Mutations in a minibinder against an AsnC/Lrp ligand-binding domain

Target, a transcription regulator AsnC/Lrp ligand binding domain-containing protein: MVVKAYVLVQAQLGMARSVAKAVTKIKGVKMVHAVTGVYDVIAYLELSDMTSLSELVIKKIQSAKGVERTHTAIVV

Starting minibinder, 70 residues: SDERKEEALELLQGLIEYLQSLRRRGASEKEKEELRRIFEAVNEVAEGVDDPEVERLRREAKEEYEKVMN

Folding the sequences together gives this model.
């Protein structure tokens, strides 16, 4: 069973592009796009289980240089 | 391009699945806030894609969104 999620990322001023590049490289991240508004980046994730989502991918996104805030919405 | 179309379709399908899940179990106020931001972001990515199927899914997602939020 596949776990699908969206992660919205707010980046430090001037770092949205580098954050998007870093997030694209994380295993489980399928798509990354720049957006406008409160958040700068939306990532779409597909993972094999919830543990992978919370422990590896979410924390890696949150730890990327230039990331200020993240918000995760789990599809299923 | 075909790549942009495929990405938009997948993002929109995921959004519709998310909306349907929230309709089944009811959305909390926190989940409605999450949904609003996800809805806006996905539609921003998809709006630049000129394709009938993408437009259909955007319309379907908007209809589902209104049902969850109202």
């Amino acid at each position: 069973m596949v776990v699908k999620a969206y992660v919205l990322v707010q980046a430090q001023l001037g770092m949205a592009r580098s954050v998007a590049k870093a997030v694209t490289k994380i295993k489980g991240v399928k798509m990354v796009h720049a957006v406008t508004g409160v958040y700068d980046v939306i990532a779409y994730l597909e993972l094999s289980d919830m543990t992978s989502l919370s422990e590896l991918v979410i924390k890696k996104i949150q730890s990327a240089k230039g990331v200020e805030r993240t918000h995760t919405a789990i599809v299923v | 391009s075909d790549e942009r179309k495929e990405e938009a379709l997948e993002l929109l399908q995921g959004l519709i699945e998310y909306l349907q899940s929230l309709r089944r179990r009811g959305a909390s106020e926190k989940e409605k806030e999450e949904l609003r931001r996800i809805f806006e972001a996905v539609n921003e990515v998809a709006e630049g894609v000129d394709d009938p199927e993408v437009e259909r899914l955007r319309r379907e997602a908007k209809e589902e969104y209104e049902k969850v939020m109202n």

The site was a face of the target's β-sheet and the adjoining loops. Target Tyr6, Leu8, Ile42 and Ala73 formed a largely hydrophobic patch, with Met31, His33 and Tyr44 to one side and polar groups such as Lys4 and Thr36 nearby. The binder laid its first two helices across this surface.

All structures and changes in binding described here were computed, not measured. Each mutant was made from the best design so far.

1. The first mutant combined Glu7Asn, Leu11Ile and Tyr18Glu in helix 1 with Glu34Gln in helix 2. Glu7 had hydrogen-bonded to target His33, Leu11 had rested on target Met31 and Tyr44, Tyr18 had covered target Ala73 to Val75, and Glu34 had grazed target His71. Relative to the starting design, predicted binding was far worse. No reliable pose emerged, so the damage could not be traced to any one mutation.

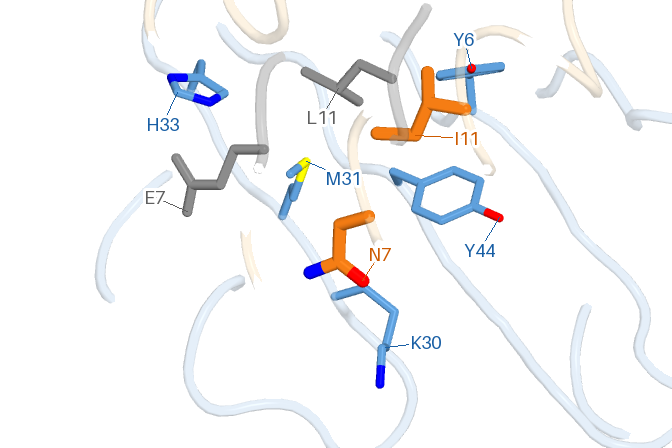
Leu11Ile and Glu7Asn near target Tyr6, Met31, His33 and Tyr44, with old side chains gray, new ones orange and target residues blue. Here and below, any dashes link polar atoms that lie close in one sampled model; the text counts only contacts that most of the models share.

2. Leu11Gln changed only the leucine that lay against target Met31 and Tyr44 and whose backbone hydrogen-bonded to target Tyr6. The binder with this mutation was expected to bind far less avidly than the starting design. It could not be placed with confidence, which suggested that a polar amide was a poor substitute for leucine on that hydrophobic surface.

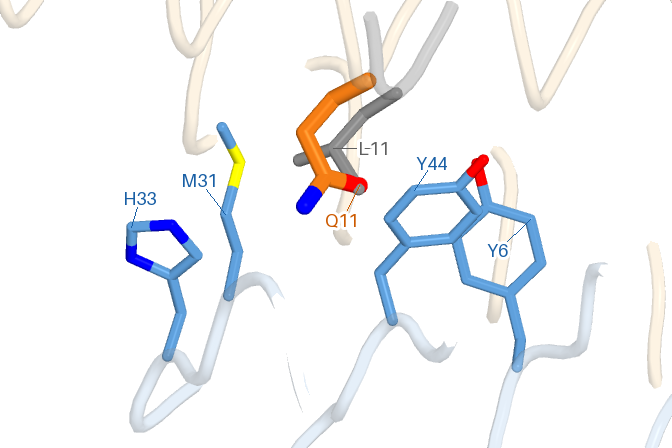
Leu11Gln with target Tyr6, Met31, His33 and Tyr44.

3. Arg37Gln removed the charge from a helix 2 residue that leaned on target Tyr39. This tended to leave modelled binding alone, and the mutation was not kept. Glutamine reached the same ring, so the contact apparently did not need a positive charge.

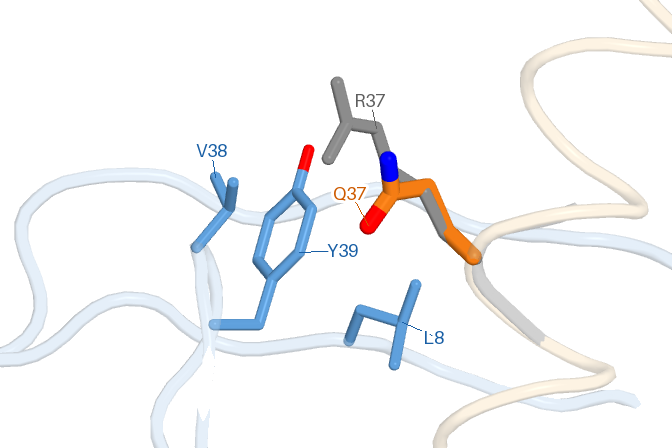
Arg37Gln beside target Leu8, Val38 and Tyr39.

4. Ser21Gly removed a helix 1 side chain that only brushed target Val75. According to the prediction, this variant bound better than the starting design, and it became the best design so far. The glycine made only glancing contact with target Val76, so its contacts did not explain the gain.

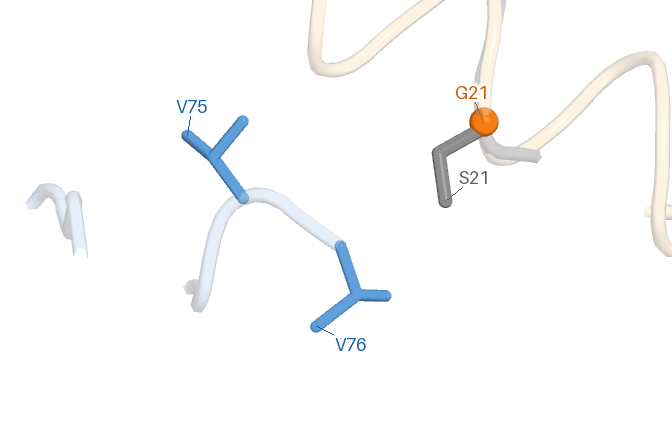
Ser21Gly near target Val75 and Val76.

5. Glu10Leu, Gly14Thr, Glu44Tyr and Val45Gln came together. Glu10 had formed a salt bridge with target Lys30, Gly14 had skimmed target Tyr6 and Tyr44, Glu44 had hydrogen-bonded to target Thr36, and Val45 had touched target His33. Relative to the Ser21Gly design, computed binding was far worse. Thr14 and Gln45 gained contacts, but Leu10 lost the salt bridge, the new tyrosine found no steady partner, and binder Glu7 lost its bond to target His33. The losses presumably outweighed the gains.

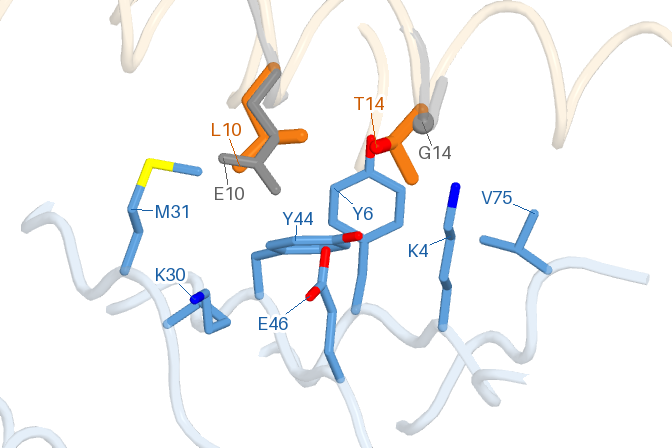
Glu10Leu and Gly14Thr with target Lys4, Tyr6, Lys30, Met31 and Tyr44.

6. This mutant carried Leu11Phe, Glu17Met, Glu34His and Glu44Ser. Leu11 had sat on target Met31 and Tyr44, Glu17 had paired with target Lys4, and Glu34 and Glu44 had hydrogen-bonded to target His71 and Thr36, respectively. The binder was expected to bind far less avidly than the best design so far. It had no dependable pose; crowding by phenylalanine and loss of polar contacts were both plausible causes.

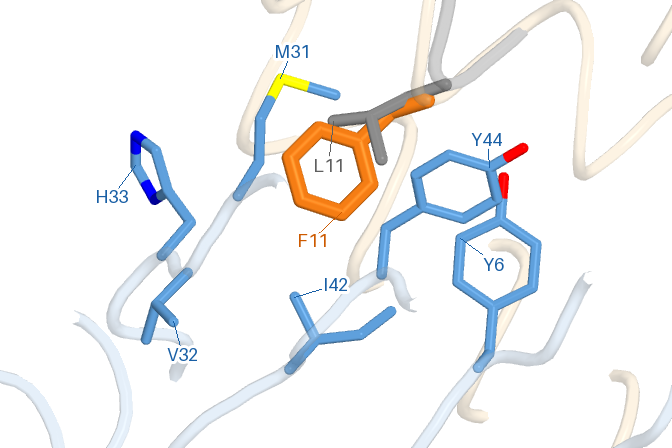
Leu11Phe among target Tyr6, Met31, His33, Ile42 and Tyr44.

7. Glu10Met, Arg25Leu, Glu34Lys and Arg37Glu altered four charged residues. Glu10 had paired with target Lys30, Arg25 had grazed target Val76, Glu34 had bonded to target His71, and Arg37 now lay on target Leu8 and Val38. The combination greatly worsened modelled binding. Met10 kept the packing on target Met31 and Tyr44 without the salt bridge, while Leu25, Lys34 and Glu37 met target Val76, the Thr72 backbone and Tyr39, respectively. These contacts singled out no culprit.

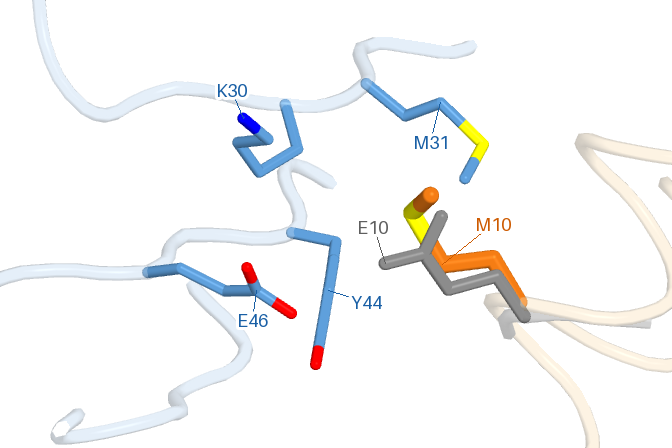
Glu10Met beside target Lys30, Met31, Tyr44 and Glu46.

8. Val42Asp replaced a helix 2 valine that pressed against target Tyr6. According to the prediction, this variant bound far worse than the best design so far. No convincing pose was found, probably because a carboxylate would have to shed water to sit against the aromatic ring.

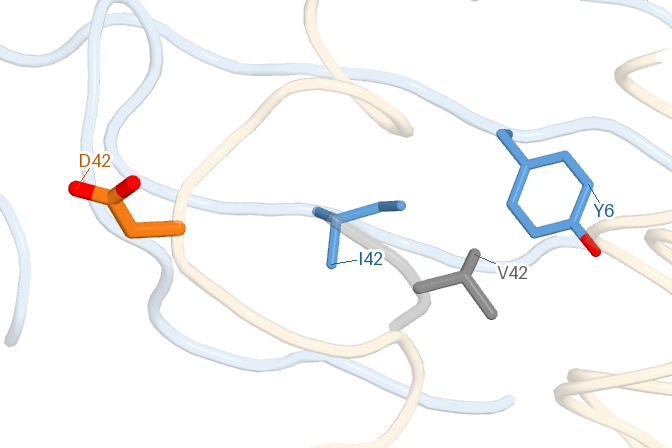
Val42Asp, laid onto the earlier design's pose, with target Tyr6 and Ile42.

9. Glu44Arg reversed the charge of a residue that touched target Val35 and hydrogen-bonded to both the side chain and backbone of target Thr36. Relative to the best design so far, predicted binding was far worse. Arginine scarcely touched that threonine. The loop seemed to want a hydrogen-bond acceptor, which the arginine side chain could not supply.

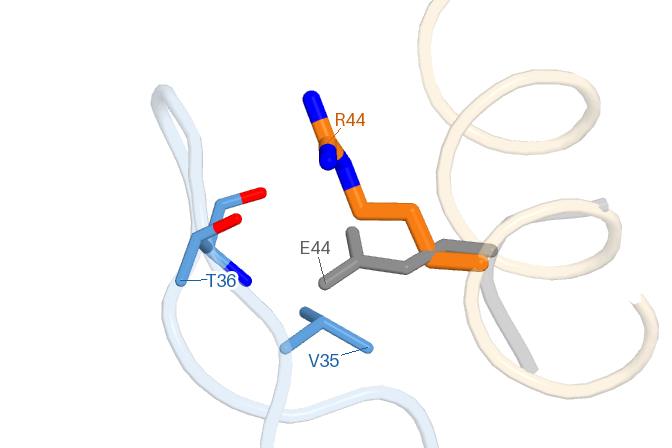
Glu44Arg beside target Val35 and Thr36.

10. Arg25Phe changed a helix 1 residue in light contact with target Val76. The binder with this mutation was expected to bind far less avidly than the best design so far. Phenylalanine did settle against the valine, so the contacts left the loss unexplained; added hydrophobic packing was no guarantee of improvement.

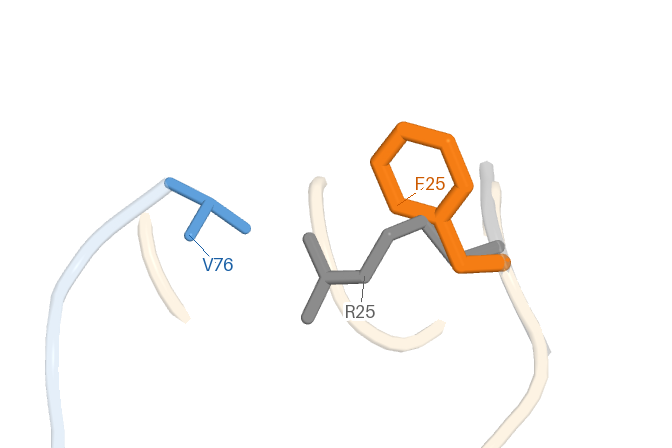
Arg25Phe next to target Val76.

11. Glu10Asp, Leu15Phe, Glu34Lys and Val45Tyr were combined. Glu10 had paired with target Lys30, the Leu15 backbone had bonded to target Tyr6, Glu34 had engaged target His71, and Val45 had touched target His33. The set sharply worsened computed binding and gave no trustworthy pose. The two new aromatic rings may have held the helices off the sheet, though neither was tested alone.

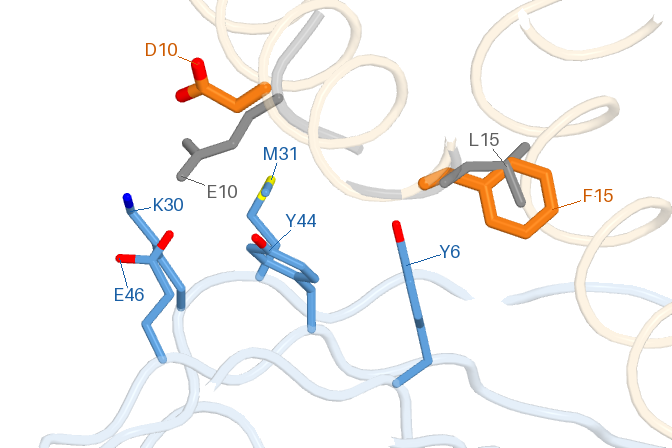
Glu10Asp and Leu15Phe, laid onto the earlier design's pose, with target Tyr6, Lys30, Met31 and Tyr44.

12. Gly14Asn added a side chain where helix 1 passed lightly over target Tyr6, Tyr44 and Val75. According to the prediction, this variant bound worse than the best design so far. Asparagine hydrogen-bonded to target Lys4 and Tyr44, but binder Glu10 lost its packing on that tyrosine. As perhaps with threonine earlier, the extra bulk seemed to disturb the seating of the helix.

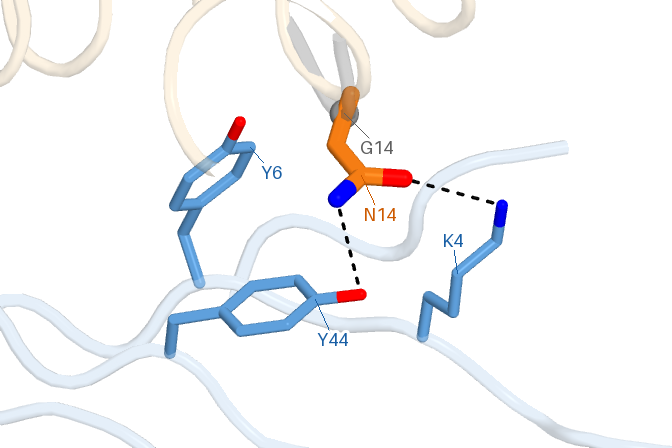
Gly14Asn with target Lys4, Tyr6 and Tyr44.

13. This mutant carried Glu10Thr, Tyr18Leu, Glu34Leu and Glu44Gln. Glu10 had paired with target Lys30 while lying close to target Glu46, Tyr18 had covered target Ala73 to Val75, and Glu34 and Glu44 had bonded to target His71 and Thr36. Relative to the best design so far, predicted binding was better, and all four mutations were carried forward with Ser21Gly. Thr10 still touched target Met31 and Tyr44, Leu18 reached target Tyr6, Ala73 and Val75, Leu34 covered target Leu8, His71 and Ala73, and Gln44 preserved the bonds to target Thr36. Better hydrophobic coverage and relief of repulsion from target Glu46 may both have helped, but their shares could not be separated.

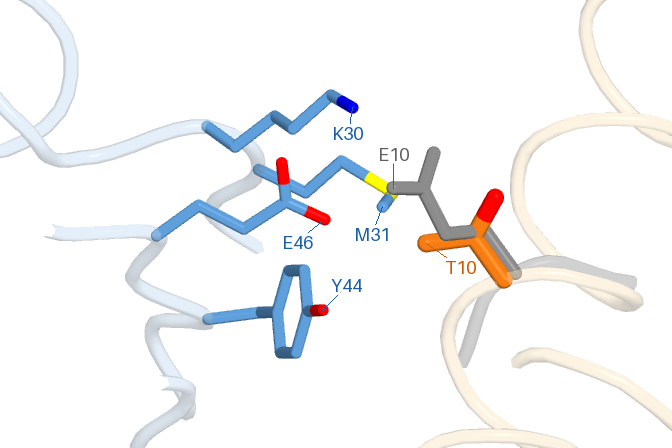
Glu10Thr beside target Lys30, Met31, Tyr44 and Glu46.

14. Arg37Phe, Ile38Leu, Ala41Asn and Val45Thr all lay on helix 2. Arg37 had touched target Val38 and Tyr39, Ile38 target Tyr6 and Leu8, Ala41 target Val35 and Ile42, and Val45 target His33. This binder was expected to bind far less avidly than the best design so far. Phe37 made broad contact, but binder Leu18 and Leu34 came off target Ala73, and binder Glu7 lost its bond to target His33. Local gains had apparently come at the expense of the overall fit.

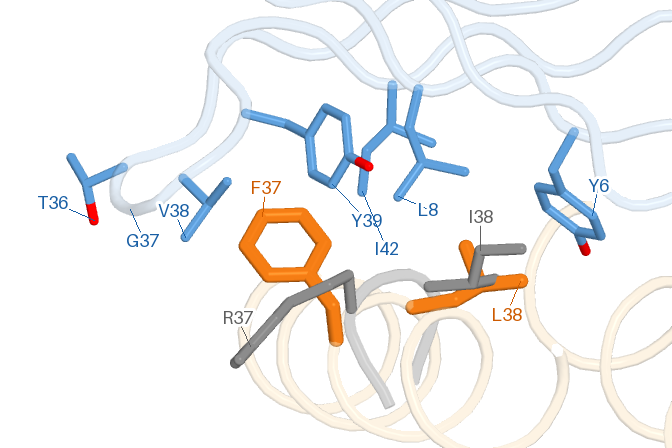
Arg37Phe and Ile38Leu among target Tyr6, Leu8, Val38, Tyr39 and Ile42.

15. Arg37Asp reversed the charge beside target Val38 and Tyr39. It tended to leave predicted binding unchanged and was not kept. Aspartate retained only the tyrosine contact. Together with the glutamine result, this suggested that charge mattered little here.

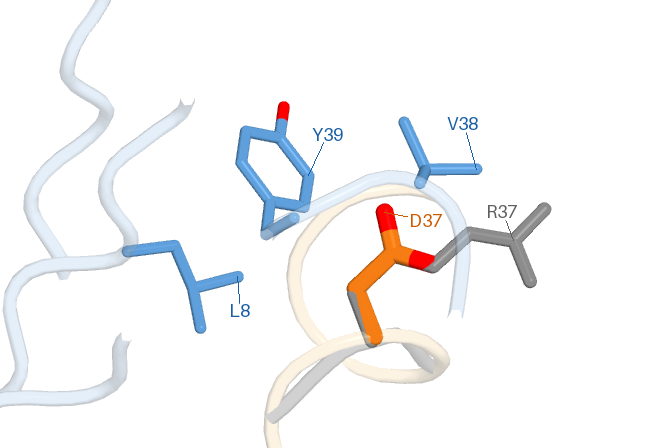
Arg37Asp near target Leu8, Val38 and Tyr39.

16. Ala41Leu enlarged a residue tucked against target Val35 and Ile42. According to the prediction, this variant bound far worse than the best design so far. Leucine kept those contacts and added target Leu8, but binder Glu7 lost its bond to target His33 and binder Arg37 left target Val38. The larger side chain probably acted as a wedge.

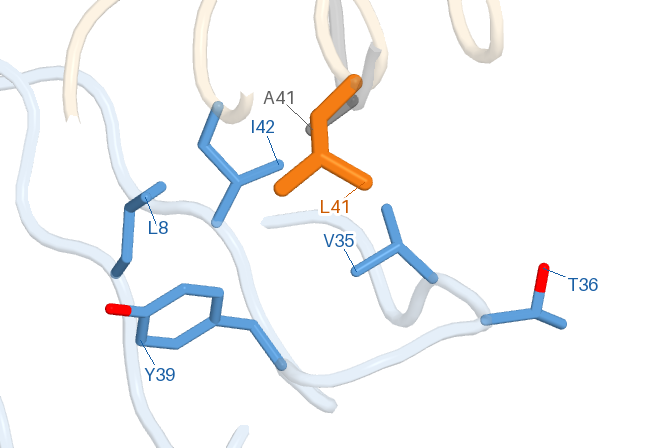
Ala41Leu among target Leu8, Val35 and Ile42.

17. Leu18Ile changed only the shape of the side chain on target Tyr6, Ala73 and Val75. Relative to the best design so far, computed binding was far worse. Isoleucine missed the alanine and, despite some new packing elsewhere, binder Glu17 lost its salt bridge to target Lys4 and binder Val42 left target Tyr6. Branching next to the backbone may have shifted the helices.

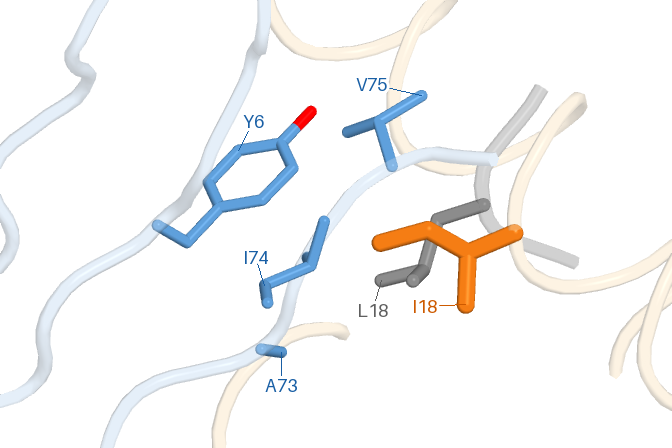
Leu18Ile with target Tyr6, Ala73, Ile74 and Val75.

18. Gln13Glu put a charge on a helix 1 position with no lasting target contact. The binder with this mutation was expected to bind about as avidly as the best design so far, which stayed in place. Glutamate found no partner either, the likely reason it made little difference.

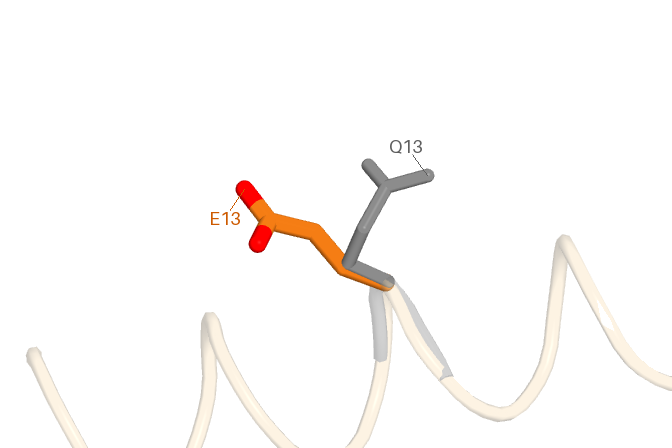
Gln13Glu, with no target residue close enough to be drawn.

19. Glu7Ser, Glu17Met, Leu18Val and Ala41Val came together. Glu7 had bonded to target His33, Glu17 had paired with target Lys4, Leu18 had covered target Tyr6, Ala73 and Val75, and Ala41 had touched target Val35 and Ile42. The combination greatly worsened modelled binding, leaving no reliable pose. It removed polar contacts while repeating the β-branching at 18 and added bulk at 41, and any of these could have contributed.

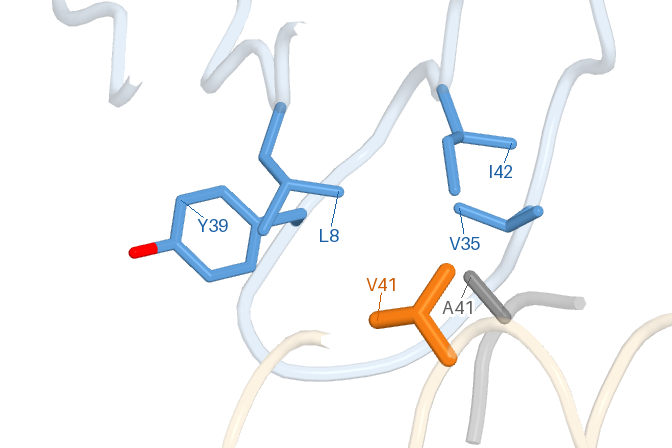
Ala41Val among target Leu8, Val35, Tyr39 and Ile42.

The best design overall was mutant 13, carrying Glu10Thr, Tyr18Leu, Ser21Gly, Glu34Leu and Glu44Gln. It was predicted to bind better than the starting design, and its interface was modelled with confidence.

Final sequence: SDERKEEALTLLQGLIELLQGLRRRGASEKEKELLRRIFEAVNQVAEGVDDPEVERLRREAKEEYEKVMN

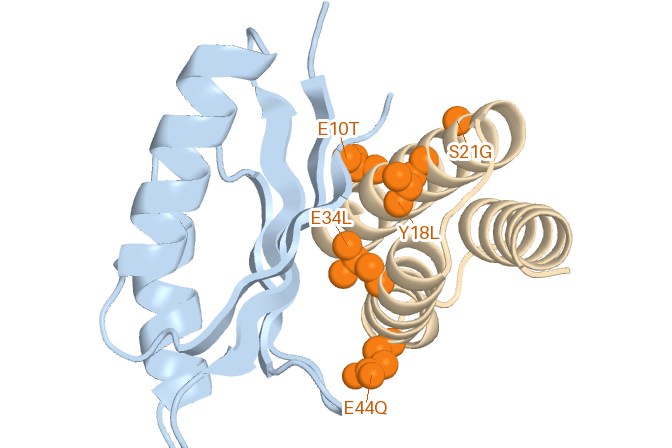
The final complex, with the target pale blue, the binder pale orange and side chains that differ from the start as orange spheres.

For this target, the predictions favored a closely fitted aliphatic surface over the sheet. Binder Leu11 lay on target Met31 and Tyr44, while binder Leu18, Leu34, Ile38 and Val42 covered the patch around target Tyr6, Leu8 and Ala73. Small residues were favored at binder positions 14 and 41, where glycine and alanine apparently let the helices sit close. Glycine at 21 was the only gain isolated by a single mutation; Thr10, Leu18, Leu34 and Gln44 improved the design as a group.

Around that core, the favored design held polar partners: Gln44 for target Thr36, where glutamate also made the bonds, Glu7 for target His33, Glu17 for target Lys4, and Arg25 for the backbone of target Val76. The salt bridge to target Lys30 was dispensable in that design, and binder positions 13 and 37 tolerated changes of charge.

The predictions argued against a polar side chain at binder position 11, a charge at 42, extra bulk at 14 or 41, β-branching at 18, phenylalanine at 25 and arginine at 44. Several mutants gained local contacts and still fared worse, so a new contact was best judged by what happened across the rest of the interface.